# Mutating a nanobody against a cobalt-precorrin-5B methyltransferase

The target was cobalt-precorrin-5B (C(1))-methyltransferase from a Gammaproteobacteria bacterium.

Target sequence: MPIPRLSLVGGFGKISKLAAGHLDLHSRHSRVDLPLLAVEAAALGADAILQEAMRAANTSQQALALAHAAGLPLGERICMMARDQALTIVPPAVTVEVWAIDREGQPVGYAGFAHGIVKLNHEGNNDGDE

Starting nanobody, numbered sequentially along the chain: DVQLQASGGGSVQAGGSLRLSCVASQNISDFLIMGWYRQVPGSQRERVALIVNENPFYAGSVEGRFTISRDNAKNSIYLQMNNLKPEDSAVYYCRADDGDGYWGQGTQVTVSS

Backbone model:
Amino acid sequence: MPIPRLSLVGGFGKISKLAAGHLDLHSRHSRVDLPLLAVEAAALGADAILQEAMRAANTSQQALALAHAAGLPLGERICMMARDQALTIVPPAVTVEVWAIDREGQPVGYAGFAHGIVKLNHEGNNDGDE
Amino acid sequence: DVQLQASGGGSVQAGGSLRLSCVASQNISDFLIMGWYRQVPGSQRERVALIVNENPFYAGSVEGRFTISRDNAKNSIYLQMNNLKPEDSAVYYCRADDGDGYWGQGTQVTVSS
Repeated sequence: MPIPRLSLVGGFGKISKLAAGHLDLHSRHSRVDLPLLAVEAAALGADAILQEAMRAANTSQQALALAHAAGLPLGERICMMARDQALTIVPPAVTVEVWAIDREGQPVGYAGFAHGIVKLNHEGNNDGDE
Repeated sequence: DVQLQASGGGSVQAGGSLRLSCVASQNISDFLIMGWYRQVPGSQRERVALIVNENPFYAGSVEGRFTISRDNAKNSIYLQMNNLKPEDSAVYYCRADDGDGYWGQGTQVTVSS
């Protein structure tokens, strides 16, 4: 029996919402948590100027560009966090990878396939919303 | 292939002013993020000011004294430095970013007490 694989591909904004634990990815009124992005950038080495600029950003793509311009691997960090969230939902047998893309479809972050906590007799739900 | 040329450094007395210029070889409207950095010997280069589109951001040590600006028609960014202090003495570098980062050559600023 093949081991199921789940590939999550989404715009950085949607991936960021998943990384923050917000499972309502369809809300047009929820904002990306820019303070969370600034906190994660700080953990990666962002100084106070960069953190303030990220909090003042209009979009998650702008905040990401600021971090990447400083050489901080925020896209990869956010994809790892989103993968960890997805692994709490999927059955333990499912492996998950996460790709974040920009508005032009270019990769801006990646977290490779990983397993969740081992559990027996479970269900998977693959709902791709891009 | 992107060249940034920084100039305008010099020696001034404390309380004086200088204006640094950075001229780019390509249209600066292509850069979302531009900024000024400074370095003293034996220390790491530190960020002094950023301009993100039209929004400026400053290190706390220079806020209220320094002003970053851009002039797309002259293909340049500037750092107006007022009320200079001896601790502002450093080599100043400009940077532009379009997904790849580009650095200008440094220009020396020396502030004497």

All structures and effects described here were computed, and none was measured experimentally.

## Variant 1: Asp100Asn

Asp100Asn, in the nanobody's CDR3, was predicted to boost binding. Neither side chain kept up any contact with the target, so the contacts did not explain the gain from removing this negative charge. The variant became the working design.

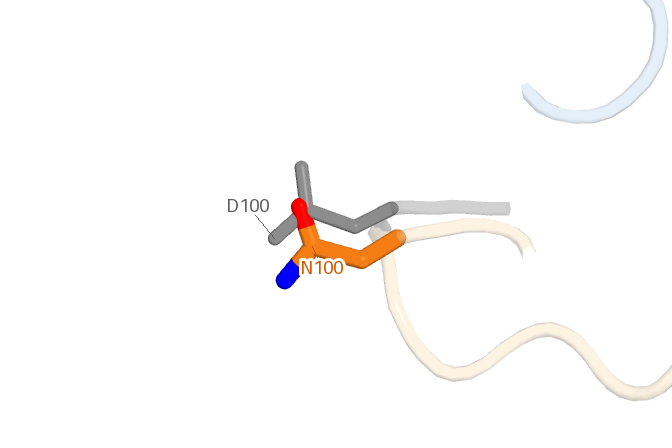
Asp100Asn is shown with the old side chain in gray and the new in orange; target residues, blue in the close-ups, are too distant to appear here. Each close-up shows one of several predicted models, with close polar atoms joined by dashes; a bond that most other predictions lack is treated as absent in the text.

## Variant 2: Asp97Glu

A large boost in binding was predicted for Asp97Glu, also in CDR3. Asp97 had rested against the target's Ala69, whereas the longer glutamate only grazed Ala69 and Ala70.

Elsewhere, the nanobody's Leu32 settled onto the target's Ala65, Leu66 and Ala69. In exchange, its Val52 left the target's Gln62, its Phe57 left Ile49, and its Arg95 lost a hydrogen bond to the Ala69 backbone. The benefit may therefore have come from a better overall fit against this nonpolar helix face. Glu97 was carried forward.

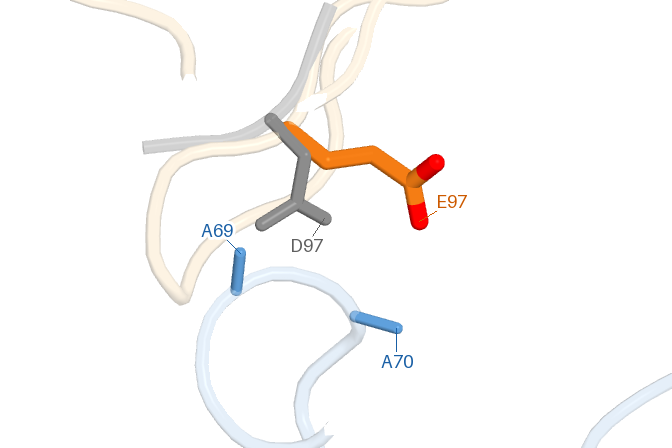
Asp97Glu appears beside target Ala69 and Ala70, with the old binder overlaid on the new pose.

## Variant 3: Val52Ala

Val52Ala, in CDR2, was expected to hurt badly. Valine had covered the target's Leu66, and with alanine the complex could not be modelled reliably. Trimming the side chain probably left that hydrophobic residue without enough cover. The working design kept valine.

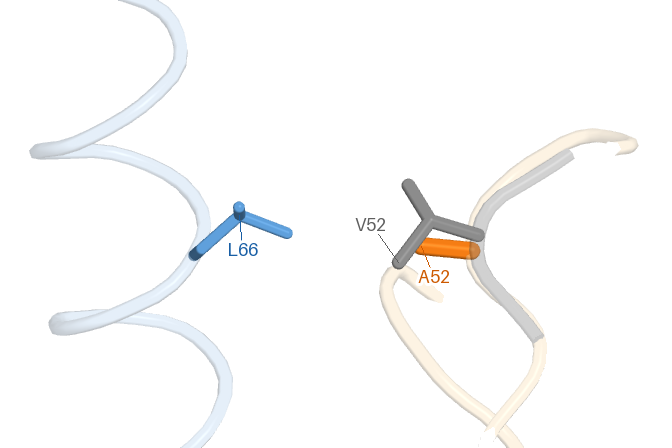
Val52Ala is shown near target Leu66, with the variant overlaid on the earlier pose.

## Variant 4: Leu32Ile+Asn55Lys

Leu32Ile+Asn55Lys was predicted to diminish binding. In CDR1, Leu32 had spanned the target's Ala65, Leu66 and Ala69, but isoleucine, which branches closer to the backbone, reached only Ala69. In CDR2, Lys55 brushed the target's Ala56, where asparagine had made no lasting contact. Neither mutation could be singled out as the cause, and both were dropped.

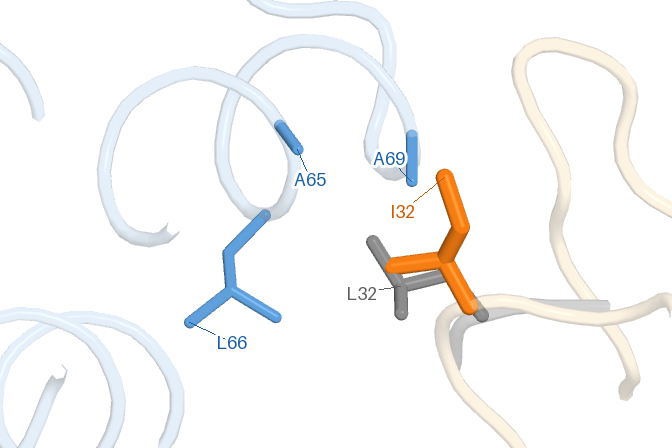
Leu32Ile is drawn with target Ala65, Leu66 and Ala69.

## Variant 5: Gly99Trp

The prediction for Gly99Trp, in CDR3, was strongly harmful. Gly99 had formed a backbone-to-backbone hydrogen bond with the target's Ala69. Tryptophan instead lay against the target's Leu64, Ala65, His68 and Val108, with a backbone hydrogen bond to His68.

The nanobody moved on the target, and its Val52, Phe57 and Glu97 regained earlier contacts. However, its Leu32 came off the target's Leu66 and Ala69, and its Ile33 came off Ala69. The bulky ring seemed to gain new surface at the expense of a close fit around Ala69. Glycine stayed.

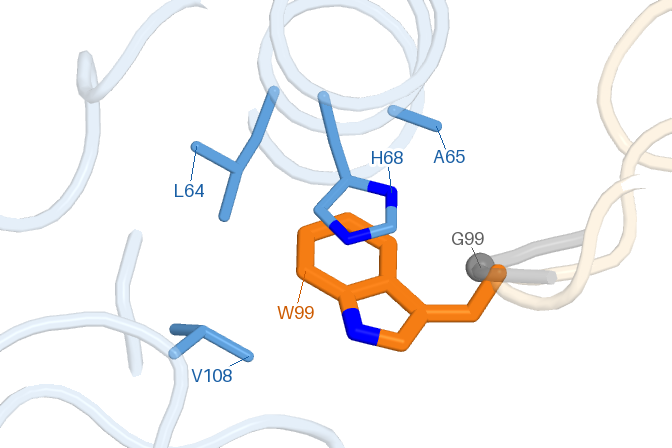
Gly99Trp is shown among target Leu64, Ala65, His68 and Val108, with the old binder overlaid on the new pose.

## Variant 6: Leu50Ile+Phe57Arg

Leu50Ile+Phe57Arg, both in CDR2, was predicted to diminish binding sharply. The nanobody's Leu50 had leaned on the target's Ile49, and its Phe57 had lain across Glu52, Ala53 and Ala56. The variant gave no trustworthy binding arrangement. Arginine might seem a natural partner for the target's Glu52, but it would replace the ring with a charged group beside the alanines. The altered branching at position 50 could also have mattered. Neither mutation was kept.

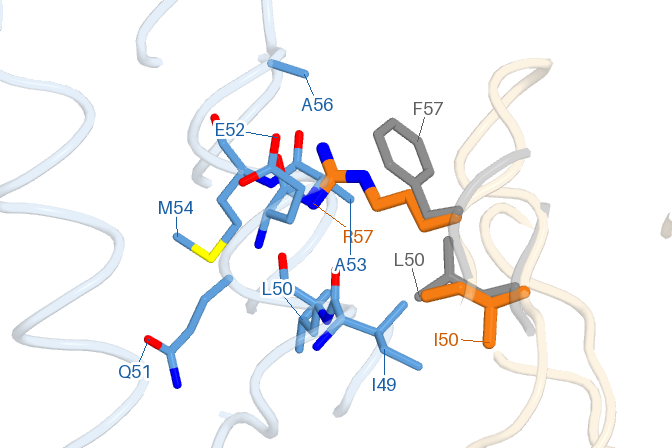
Leu50Ile and Phe57Arg, overlaid on the earlier pose, face the target stretch that includes Ile49, Glu52, Ala53 and Ala56.

## Variant 7: Leu50Gly+Tyr58Asn

Leu50Gly+Tyr58Asn was expected to hurt severely. Both original CDR2 side chains had met the target's Ile49, leucine firmly and tyrosine lightly, and without them the nanobody's placement was uncertain. Loss of nonpolar cover over Ile49 was a plausible cause, though the share of each mutation was unknown. The working design was unchanged.

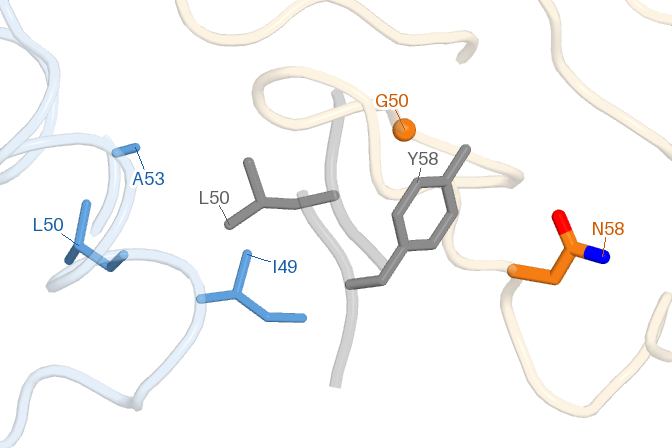
Leu50Gly and Tyr58Asn are drawn with target Ile49, Leu50 and Ala53.

## Variant 8: Val52Ala+Asn53Phe

Val52Ala+Asn53Phe, in CDR2, was predicted to be helpful. Ala52 only skimmed the target's Leu66, which valine had covered. Next door, where Asn53 had made no persistent contact, the phenylalanine ring lay against the target's Gln62 and Leu66.

Val52Ala alone had been very harmful in the same working design, so Phe53 accounted for the rescue, probably by taking over the cover of Leu66. Whether it needed the smaller neighbor was not tested. Both mutations entered the working design.

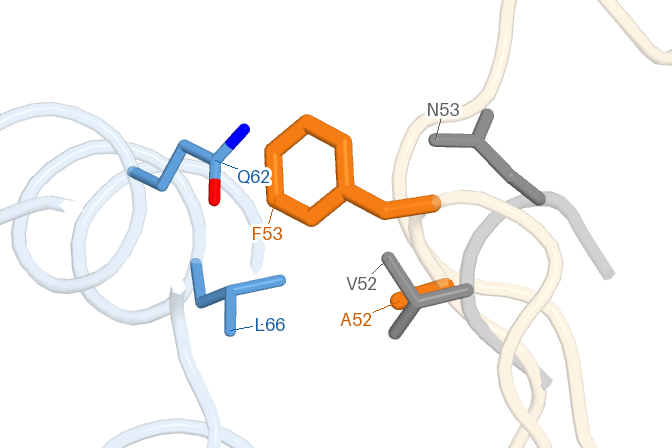
Val52Ala and Asn53Phe appear beside target Gln62 and Leu66.

## Variant 9: Leu50Phe+Phe57Leu

Binding was predicted to diminish greatly with Leu50Phe+Phe57Leu. In the working design, the nanobody's Leu50 met the target's Ile49 and Leu50, while its Phe57 covered Glu52, Ala53 and Ala56. Exchanging the two left no dependable model of the complex. Since both positions stayed hydrophobic, size and shape apparently mattered at one or both. The swap was discarded.

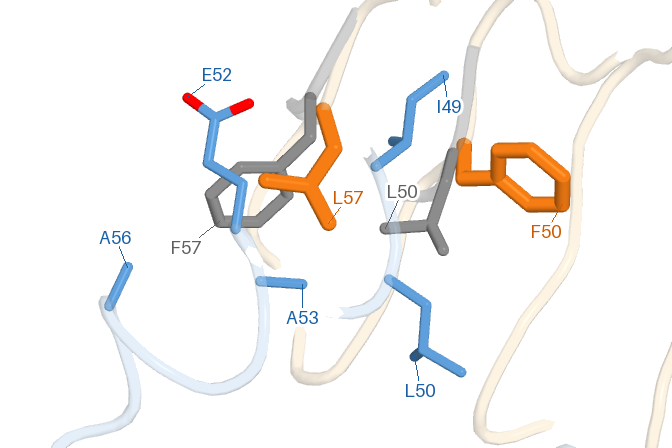
Leu50Phe and Phe57Leu, overlaid on the earlier pose, are shown with target Ile49, Leu50, Glu52, Ala53 and Ala56.

## Variant 10: Leu32Ile

On its own, Leu32Ile was predicted to be harmless. Isoleucine again held the target's Ala69 and gave up Ala65 and Leu66, while the nanobody's Ala52 closed in on Leu66. That adjustment, together with Phe53 nearby, may have made up for the loss. With nothing gained, leucine was retained.

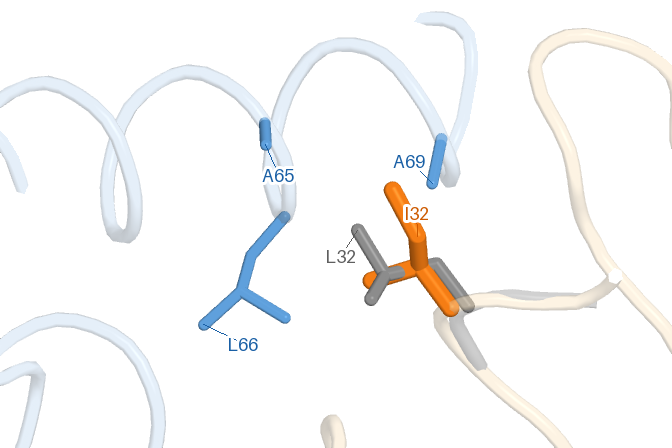
Leu32Ile is seen against target Ala65, Leu66 and Ala69.

## Variant 11: Leu32Ile+Phe57Tyr

Leu32Ile+Phe57Tyr was expected to hurt. Ile32 once more reached only the target's Ala69. Tyr57 kept phenylalanine's contacts with the target's Glu52, Ala53 and Ala56, and the nanobody's Ala59 gained contact with Ile49.

Because Leu32Ile alone had been neutral, the result pointed to tyrosine, by itself or in this pairing. Its hydroxyl may have been poorly accommodated, but the contacts showed no clear reason. Neither mutation was adopted.

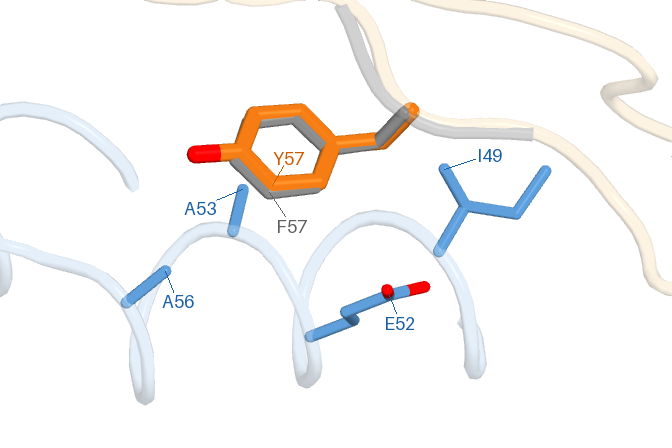
Phe57Tyr is drawn with target Ile49, Glu52, Ala53 and Ala56.

## Variant 12: Asn55Lys

Asn55Lys left predicted binding about the same. Lysine formed a hydrogen bond to the backbone of the target's Ala56, which asparagine had not engaged. Such a bond from a flexible side chain may do little more than replace one to water. Both mutations of variant 4 had now been neutral separately, so that earlier loss may have depended on their pairing or on the older working design. Asn55 remained.

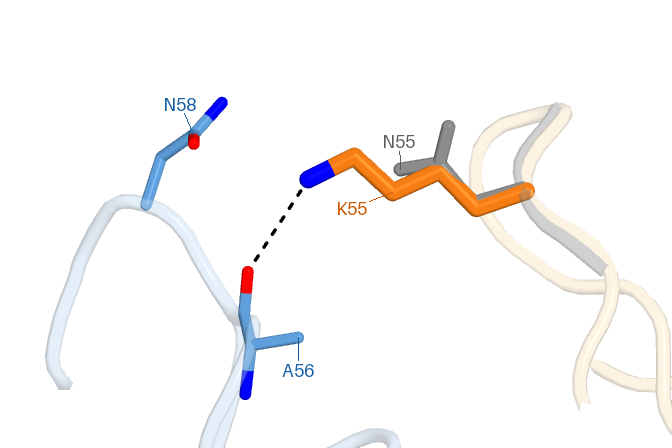
Asn55Lys is shown near target Ala56 and Asn58.

## Variant 13: Ile33Ala+Phe57Pro

Ile33Ala+Phe57Pro was predicted to be very harmful. In CDR1, Ile33 had pressed against the target's Leu66 and Ala69, whereas alanine made only glancing contact with Leu66. Pro57 met the target's Ile49, Glu52 and Ala53 but did not reach Ala56.

The nanobody's Phe53 picked up the target's Ala57. However, its framework Arg47 lost close packing with the target's Asp47, and its Gly99 lost the hydrogen bond to Ala69. Shrinking both hydrophobic side chains probably loosened the whole interface, and the variant was set aside.

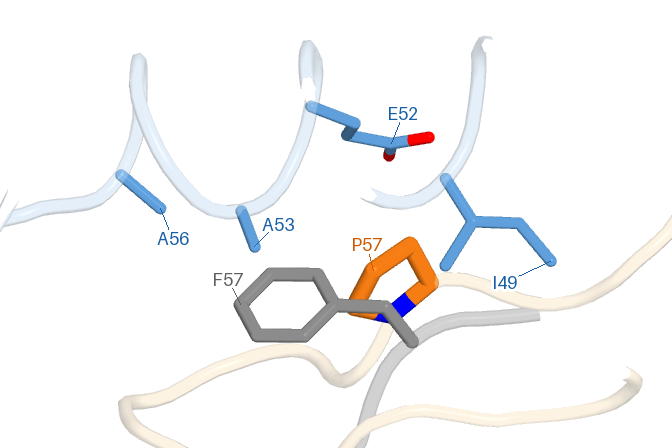
Phe57Pro appears with target Ile49, Glu52, Ala53 and Ala56.

## Variant 14: Asp98Asn

Asp98Asn, in CDR3, was expected neither to help nor to hurt. Both side chains just grazed the target's Ala69, suggesting that charge mattered little at this peripheral position. The working design kept aspartate.

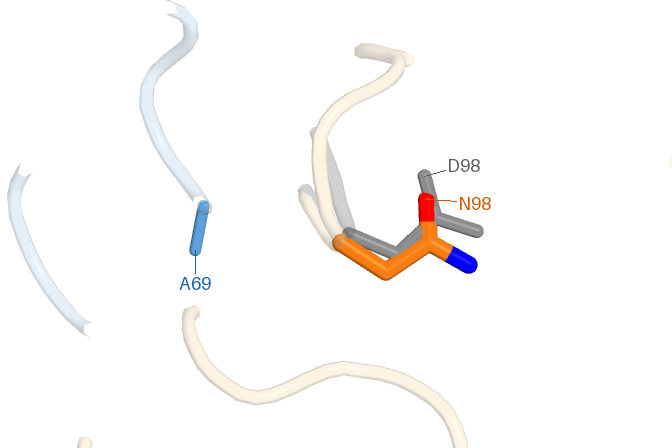
Asp98Asn is drawn beside target Ala69.

## Variant 15: Phe53Asn+Gly99Pro

A steep fall in binding was predicted for Phe53Asn+Gly99Pro. Restoring asparagine removed the ring's contacts with the target's Gln62 and Leu66. Proline, which has no backbone NH and restricts the loop's shape, lay against the target's Gly71 and lacked glycine's hydrogen bond to Ala69.

The variant also recreated the Ala52 and Asn53 pairing of variant 3, so proline's own cost could not be judged. Both mutations were rejected.

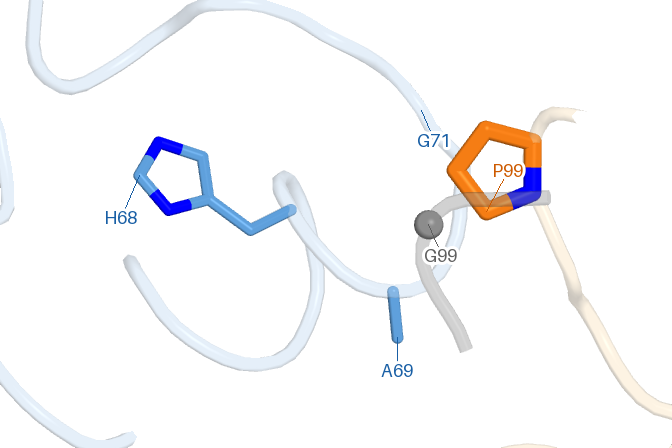
Gly99Pro is shown with target His68, Ala69 and Gly71, with the old binder overlaid on the new pose.

## Variant 16: Ser29Asp

Ser29Asp, in CDR1, was predicted to be harmless. Neither residue engaged the target consistently, which probably explained why the added charge made little difference. Serine was left in place.

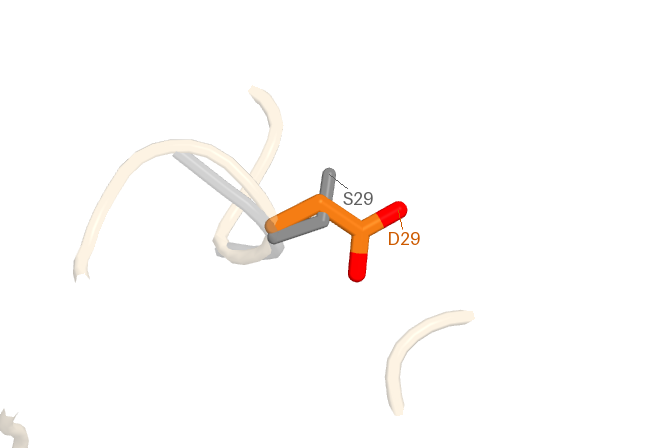
Ser29Asp is shown with no target residue close enough to draw.

## Variant 17: Ala52Gly

Ala52Gly was expected to hurt greatly. The nanobody's Ala52 had only a light contact with the target's Leu66, yet glycine yielded no reliable complex. That contact alone hardly explained so large an effect. Removing the methyl group may have left a gap or made CDR2 too flexible to hold Phe53 in place. Alanine was kept.

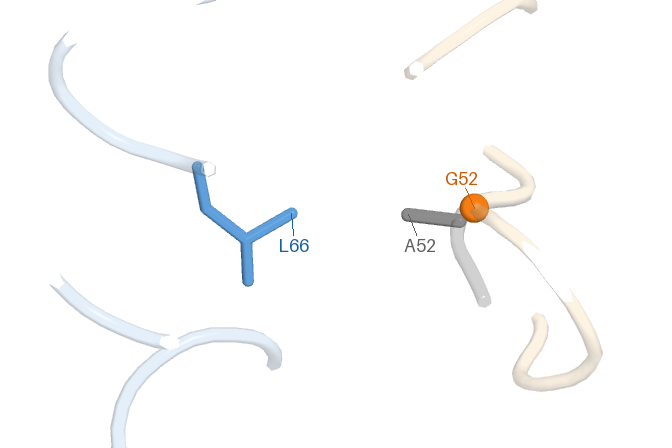
Ala52Gly is shown near target Leu66, with the variant overlaid on the earlier pose.

## The final design and what the target wants

The best design was variant 8, carrying Val52Ala+Asn53Phe+Asp97Glu+Asp100Asn. It was predicted to bind far better than the starting nanobody, and its interface was modelled with confidence.

Final sequence: DVQLQASGGGSVQAGGSLRLSCVASQNISDFLIMGWYRQVPGSQRERVALIAFENPFYAGSVEGRFTISRDNAKNSIYLQMNNLKPEDSAVYYCRAEDGNGYWGQGTQVTVSS

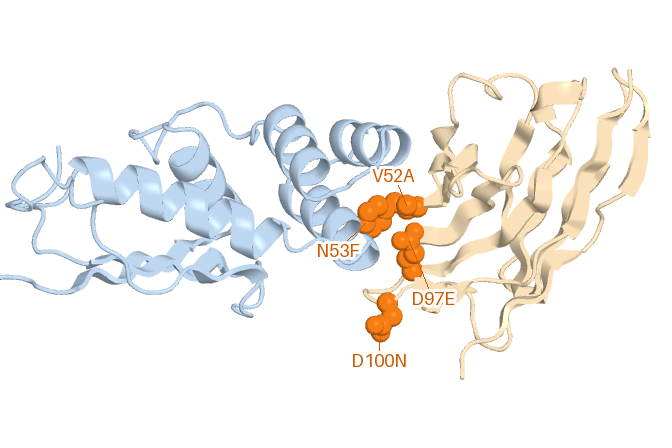
The final complex shows the target in pale blue and the nanobody in pale orange, with side chains that differ from the start as orange spheres.

The predictions favored well-fitted hydrophobic cover over two helical stretches of the target. On one, the nanobody's Leu50 met the target's Ile49 and Leu50, and its Phe57 lay across Glu52, Ala53 and Ala56. Its Arg47 added a salt bridge to the target's nearby Asp47. Every variant that altered binder position 50 or 57 fared worse, although each carried a second mutation.

On the other stretch, the nanobody's Leu32 and Ile33 covered the target's Leu66 and Ala69, and its Phe53 covered Gln62 and Leu66. Position 32 tolerated isoleucine as a lone change. Position 52 could be alanine when Phe53 was present, but glycine was strongly disfavored. In CDR3, the predictions favored Gly99, with its backbone hydrogen bond to the target's Ala69, along with Glu97 and Asn100, whose benefits were apparently indirect.

The computed results argued against uncovering the target's Ile49 or Leu66, replacing the nanobody's Phe57 or crowding its position 99. Single changes of charge at binder positions 29, 55 and 98 made little predicted difference.